# Design review: a minibinder against a Ruegeria DUF1833 family protein

The target was a DUF1833 family protein from Ruegeria.

Target sequence: MSRPASRATKRARTALTPEDTQLAALEISHPDISRRVRIINDAPKRDRRIGRYKYKALGFNARIADDRPGRRPAAELSIDNVGREIIQWIDQAQATRTGIHGISVRVMAVTARGLAPVVAPDYDVSMGVLSITAKSRHVTAVLGFDPQIGRPAVMMRHDPATSPGLF

Starting minibinder sequence: SKAALRAEKREAERAVLIASWLLGLQYRQAVAADGEKAEEYKKEYEEQLAKFLQLFGEYIQELEERIAQ

Modelled complex:
């Protein structure tokens, strides 16, 4: 049902108001694990709903990975205050046949009005995981393009890029 | 296959869109939290964005060349 939600949010994405809050969200999945990890980078006290799923409020940041000549481009994602359930999820993914290369990270741009549920993201993209480190309560992942391993086909077909100002 | 390469190119273009937006969001959030460091955050943001656009632009160009074969 992602297509009706995408149409419903299309016009809202072009008309931002001062009350709107722009947020980033993550959905982390693996084809061999039915449960997904859902995170939103909101103020640390507010879980939010996007569509029918609840997203846990955790801080995360992205930056370009260290550039090296002749390498595919990659981004480094850092997630703070990670609880035991997320660490266990990562351990479970590492134990699968495809390991961390089966992990897909869906990065979402979200517009929220107050505490109202969000129907759908404004944009999203899915990236693969090249490496992942979990220490204490912090996760660092290097994300890249790996279209062959572990990607759900559904995540890749539903959001045409229609953003104004994209090159 | 050319269809697979075109799909990969579309995903890379969407990644450019989202990552550029996310770097901007992080910059604005950093300035809101500590406005005294705004110039430092701006320089970091501009550097990260430039590196990202360069590296992903080169990758997209590579895909375009492979599609043209």
């Amino acid at each position: 049902m992602s297509r009706p939600a995408s149409r419903a949010t299309k016009r809202a994405r072009t008309a931002l108001t001062p009350e709107d809050t722009q947020l980033a969200a993550l959905e982390i999945s693996h084809p061999d694990i039915s449960r997904r990890v859902r995170i939103i980078n909101d103020a640390p006290k507010r879980d939010r709903r996007i569509g029918r799923y609840k997203y846990k409020a955790l801080g995360f940041n992205a930056r370009i990975a260290d550039d090296r000549p002749g390498r595919r481009p990659a981004a480094e994602l850092s997630i703070d205050n990670v609880g035991r359930e997320i660490i266990q999820w990562i351990d479970q993914a590492q134990a699968t046949r495809t390991g961390i290369h089966g992990i897909s990270v869906r990065v979402m741009a979200v517009t929220a009005r107050g505490l109202a549920p969000v129907v759908a993201p404004d944009y999203d993209v899915s990236m693969g995981v090249l490496s992942i480190t979990a220490k204490s309560r912090h996760v660092t992942a290097v994300l890249g393009f790996d279209p062959q391993i572990g990607r759900p086909a559904v995540m890749m077909r539903h959001d045409p890029a229609t953003s104004p100002g994209l090159f | 296959s050319k269809a697979a390469l075109r799909a990969e190119k579309r995903e890379a273009e969407r990644a450019v869109l989202i990552a550029s937006w996310l770097l901007g969001l992080q910059y604005r959030q950093a300035v809101a939290a500590d406005g005294e460091k705004a110039e430092e955050y701006k320089k970091e943001y501009e550097e990260q964005l430039a590196k990202f656009l360069q590296l992903f632009g080169e990758y997209i160009q590579e895909l375009e060349e492979r599609i043209a074969q």

All target–binder structures were computed models, and the binding outcomes were predicted from them rather than measured.

## Helix 1 and its contacts near target Gln22 and Ala62

Step 1, p.Gln29Thr, left predicted affinity about level with the starting design, which remained the baseline. Binder Gln29 had only grazed target Gln22 and Asn41, and threonine made no lasting contact, so there was apparently little to lose.

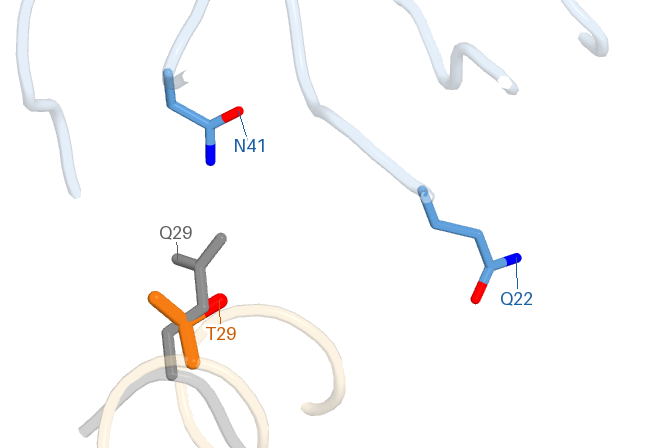
The p.Gln29Thr site beside target Gln22 and Asn41, with the old side chain in gray, the new one in orange and target residues in blue. Each close-up shows one of several predicted models, with close polar atoms joined by dashes; the text goes by what most predictions agree on, which may be fewer bonds.

Step 2, p.Gln26Asn, made the design far less likely to bind, by the model, and was dropped. Binder Gln26 had rested against target Asn61 and Ala62 and hydrogen-bonded to the Ala62 backbone. Asparagine carries the same amide on a chain one carbon shorter, which suggested a problem of reach. The variant could not be placed reliably on the target, however, so its contacts were unknown.

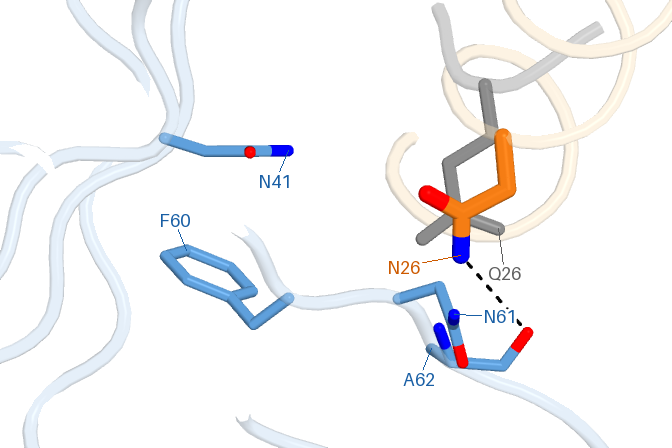
The p.Gln26Asn site with target Asn41, Phe60, Asn61 and Ala62.

With p.Glu13Met in step 3, predicted binding was essentially unchanged, and the baseline stood. Neither side chain held a steady contact with the target. Elsewhere, binder Glu11 and Leu55 picked up target Pro147 and Arg68, respectively, while binder Trp21 lost target Leu23, with no net benefit.

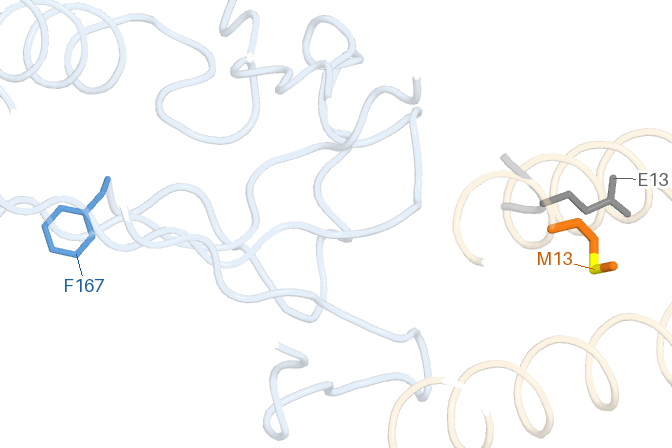
The p.Glu13Met site, shown with target Phe167.

Step 4 introduced p.Leu25Met, which was predicted to bind about as well as the baseline and was not kept. Leucine had lain against target Gln22 and Leu23, whereas methionine met Leu23, Ala24 and Asn41. Binder Trp21 gave up target Ala24 but gained Val110, Tyr123 and a hydrogen bond to the Leu23 backbone. The patch seemed to accommodate either hydrophobic side chain.

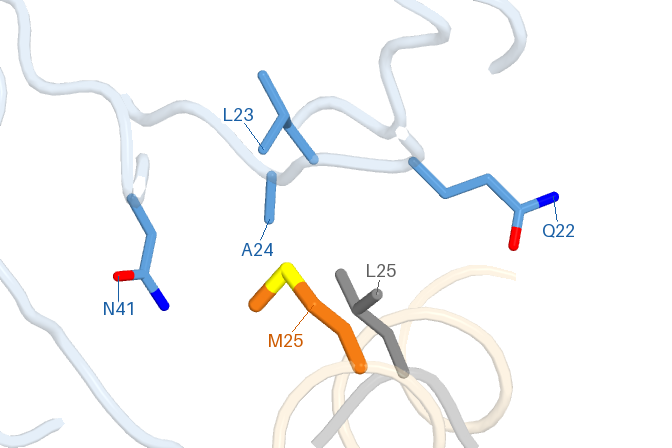
The p.Leu25Met site among target Gln22, Leu23, Ala24 and Asn41.

In step 5, p.Glu13Asp made no appreciable difference to predicted affinity, so glutamate stayed. Aspartate, like glutamate and methionine, found no stable partner on the target, consistent with a position outside the binding face.

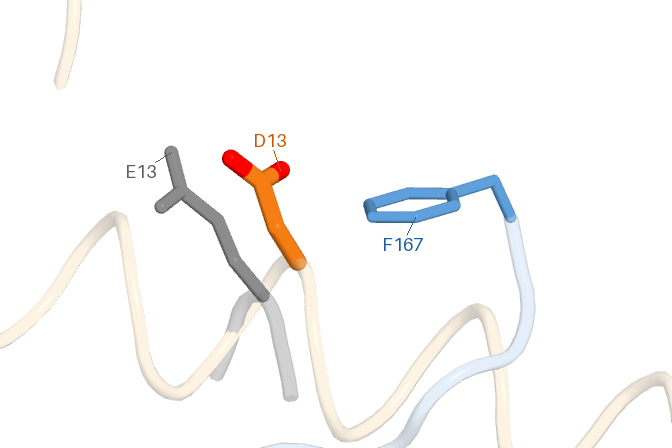
The p.Glu13Asp site, shown with target Phe167.

## The surface around target Val125 and Phe145

Step 6, p.Glu11His, increased predicted affinity greatly and became the baseline. Early in helix 1, glutamate had merely brushed target Val125, Ser126 and Phe145. Histidine packed against Val125 and Pro147 and hydrogen-bonded to the backbones of Ser126 and Phe145. Binder Ala19 and Phe52 also gained contact with target Phe145. A largely neutral ring that can both donate and accept hydrogen bonds probably suited this mix of backbone and nonpolar surface better than a carboxylate did.

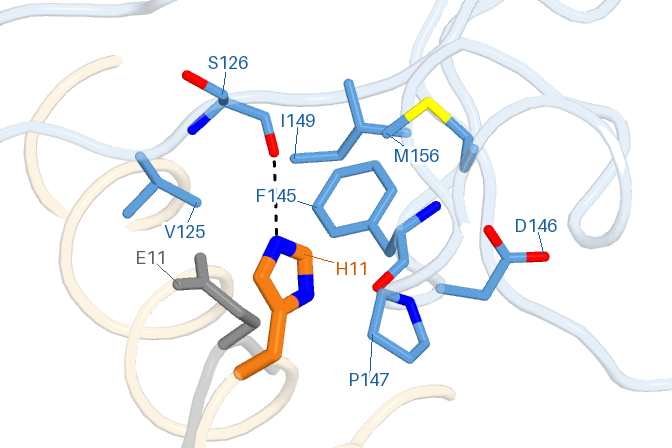
The p.Glu11His site with target residues including Val125, Ser126, Phe145 and Pro147.

Step 7 combined p.Ala15Tyr + p.Leu23Met, and the design was predicted to bind far worse, so neither was retained. Binder Ala15 had sat against target Phe145. Tyrosine extended to Ala74, Met127, Leu143 and Gly144 as well, and hydrogen-bonded to the Leu143 backbone. Binder Met23 reached target Arg63 and Ile64, where leucine had only skimmed Ala62.

Meanwhile, binder His11 lost its hydrogen bond to target Ser126 and its contact with Pro147, and target Phe145 exchanged binder Ala19 for His11 and Ala12. The bulky tyrosine may have disturbed its neighbors' fit despite its own added contacts, but neither mutation was tested alone.

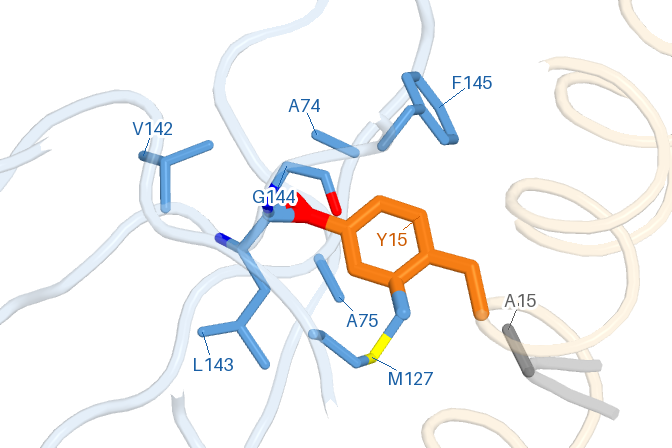
The p.Ala15Tyr site with target residues including Ala74, Met127, Leu143 and Phe145.

After p.Glu8Asp in step 8, the design was about as likely to bind, by the model, and the baseline held. Aspartate kept the contact with target Pro147 but lost glutamate's salt bridge to Arg72, while binder Tyr59 gained a hydrogen bond to target Asp146. Either the salt bridge contributed little or the new bond offset its loss.

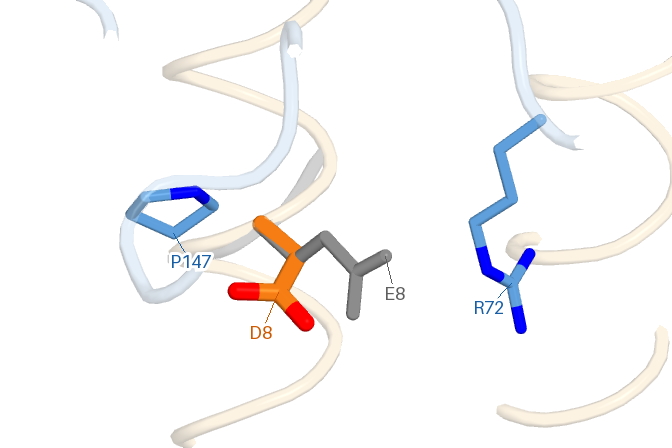
The p.Glu8Asp site beside target Arg72 and Pro147.

Step 9, p.Ile18Leu, scarcely moved predicted affinity and was set aside. Both isomers packed against target Val107, Tyr123, Asp124 and Val125, and only isoleucine also touched Met108. Hydrophobic bulk seemed to matter more here than where the side chain branched.

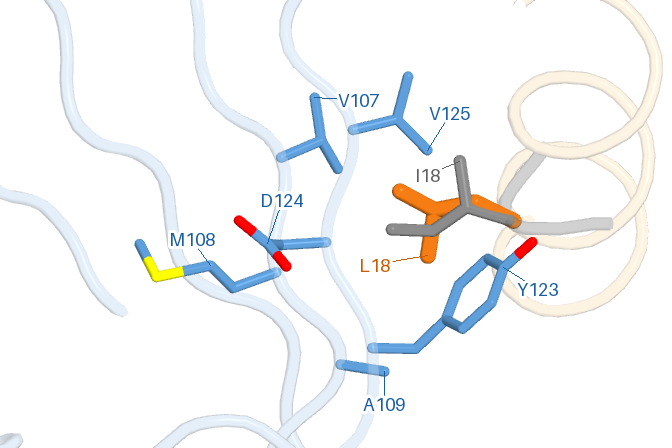
The p.Ile18Leu site against target Val107 to Ala109 and Tyr123 to Val125.

## The target strands bearing Ala62, Ile64 and Tyr123

In step 10, p.Leu17Arg + p.Phe52Leu was predicted to bind better, and both mutations entered the baseline. On helix 1, arginine lay against target Tyr123 as leucine had, presumably through its long nonpolar stem. On helix 2, binder Leu52 kept phenylalanine's contact with target Ile64 but no longer reached Phe145. These contacts did not explain the gain, and neither mutation could be credited separately.

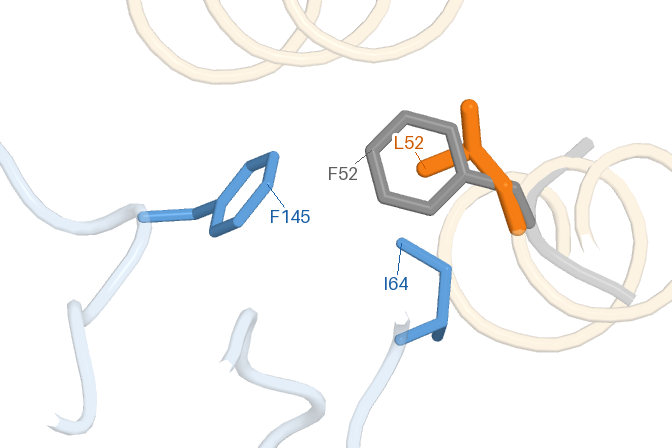
The p.Phe52Leu site with target Ile64 and Phe145.

Step 11 applied p.Gln26Asn to this baseline; predicted affinity decreased, and glutamine stayed. Asparagine still touched target Asn61 and hydrogen-bonded to the Ala62 backbone, but it no longer packed against Ala62. Together with step 2, this suggested that the longer side chain supplied a fit that the hydrogen bond alone could not.

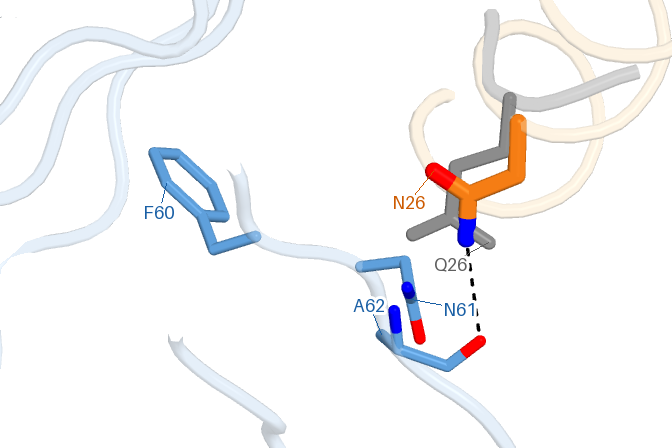
The p.Gln26Asn site beside target Phe60, Asn61 and Ala62.

Step 12, p.Trp21Met, had little effect on predicted binding and was not carried forward. Tryptophan had covered target Leu23, Ala24 and Ala109, while methionine met Gln22 and Ala109. Farther along the helix, binder His11 lost target Pro147 and its hydrogen bond to Phe145. Binder Glu8 and Ala12 gained target Phe145, and Glu8 also reached Ile149, which may have compensated.

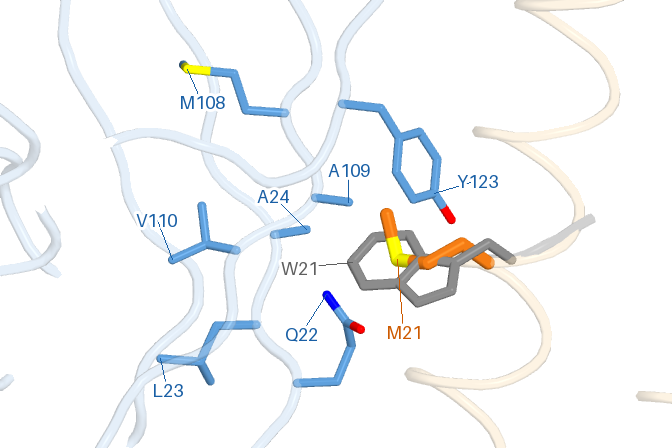
The p.Trp21Met site with target residues including Gln22, Leu23, Ala24 and Ala109.

With p.Ala19Phe in step 13, the design was more likely to bind, by the model, and became the baseline. Alanine had touched target Phe145, whereas the phenyl ring reached Ala62, Ala75 and Met127, probably filling nonpolar space that a methyl group left open. Binder Glu8 and Ala12 gained the same contacts as in step 12. Binder His11 lost target Val125, Pro147 and its hydrogen bond to Phe145, but kept the bond to Ser126.

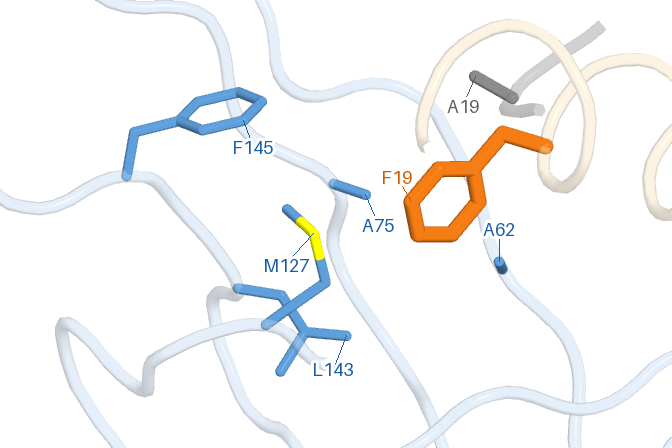
The p.Ala19Phe site among target Ala62, Ala75, Met127, Leu143 and Phe145.

## Polar contacts at target Ser126, Ala62 and Gln22

Step 14 paired p.His11Tyr + p.Trp21Gln, which lowered predicted affinity and was dropped. Binder Tyr11 preserved histidine's contact with target Phe145 and its bond to the Ser126 backbone. It added packing against Val125, Ser126, Met127, Asp146 and Ile149, plus a hydrogen bond to the Asp146 backbone. Binder Gln21, however, made only glancing contacts where tryptophan had covered target Leu23, Ala24, Ala109 and Tyr123.

Elsewhere, binder Arg14 lost target Val125 and binder Ala15 lost target Phe145, while binder Glu8 and Leu22 gained target Arg72 and Ala62, respectively. Since methionine had been tolerated at position 21, a polar side chain on that hydrophobic patch was a plausible cause, though tyrosine could not be ruled out.

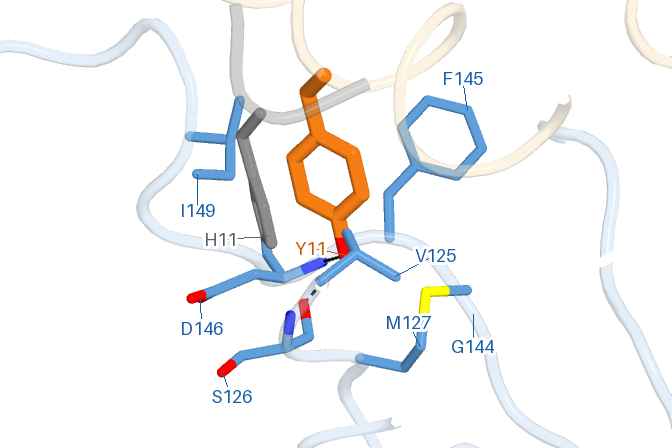
The p.His11Tyr site with target residues including Val125, Ser126, Met127, Phe145 and Asp146.

In step 15, p.Gln26Glu + p.Arg66Lys was predicted to bind much like the baseline, which stayed in place. Binder Glu26 retained target Asn61 and the Ala62 backbone hydrogen bond, and both it and binder Leu22 packed against Ala62. This fitted the idea that length mattered at position 26. On helix 2, Arg66 had hydrogen-bonded to the backbone of target Gly150 and touched Pro152, whereas lysine sat near the like-charged target Arg72. Opposing effects could have canceled.

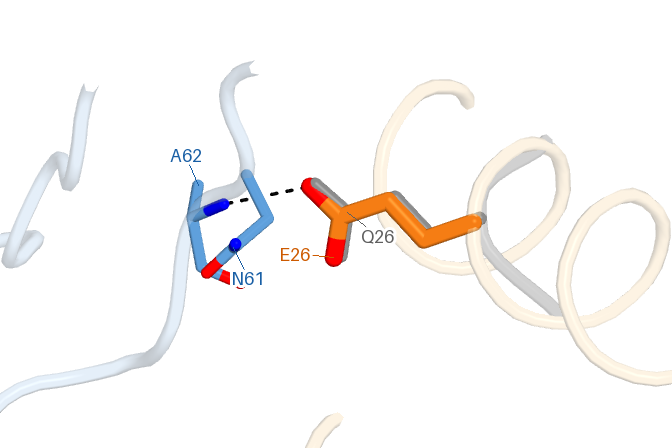
The p.Gln26Glu site beside target Asn61 and Ala62.

Step 16, p.Arg28Lys, left predicted affinity about the same, and arginine was retained. Its hydrogen bond to target Gln22 gave way to a faint contact from lysine, suggesting that the bond contributed little.

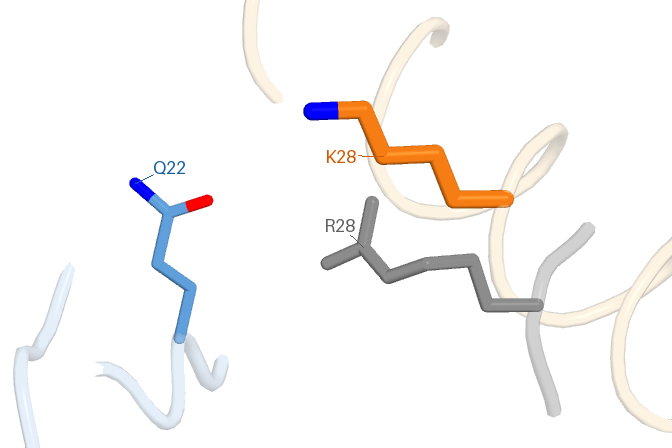
The p.Arg28Lys site beside target Gln22.

## The whole interface

The best design came from step 13 and carried p.Glu11His + p.Leu17Arg + p.Ala19Phe + p.Phe52Leu. It was predicted to bind far better than the starting design, with a confidently modeled interface.

Final sequence: SKAALRAEKRHAERAVRIFSWLLGLQYRQAVAADGEKAEEYKKEYEEQLAKLLQLFGEYIQELEERIAQ

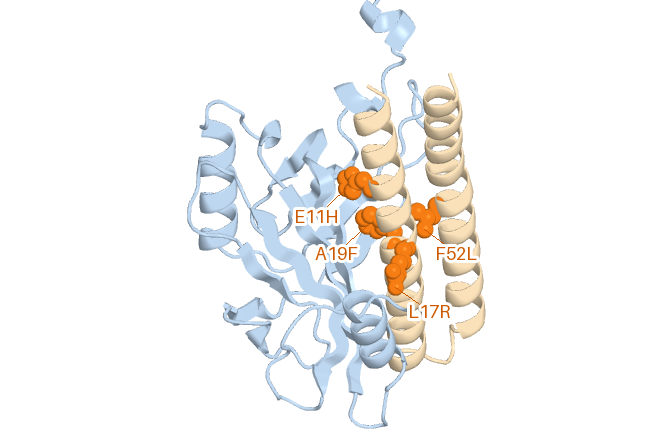
The final complex, with the target in pale blue, the binder in pale orange and side chains that differ from the start as orange spheres.

The predictions favored a largely hydrophobic helix 1 face, supported by hydrogen bonds to the target's backbone. The clearest preferences were histidine at binder position 11, bonded to target Ser126; phenylalanine at 19, against target Ala62, Ala75 and Met127; and a side chain of glutamine's length at 26, reaching target Ala62. Positions 18, 21 and 25 each accepted another hydrophobic residue, while Arg17 and Leu52 were favored only as a tested pair. On helix 2, Gln48, Lys51, Phe56 and Tyr59 engaged the target around Ile64, Pro73 and Phe145, but were never varied.

The mutations tried at binder positions 8, 13, 28 and 29 offered no predicted gain. The predictions argued against shortening position 26 to asparagine and, less certainly because those mutations came in pairs, against a bulky residue at 15 or a polar one at 21.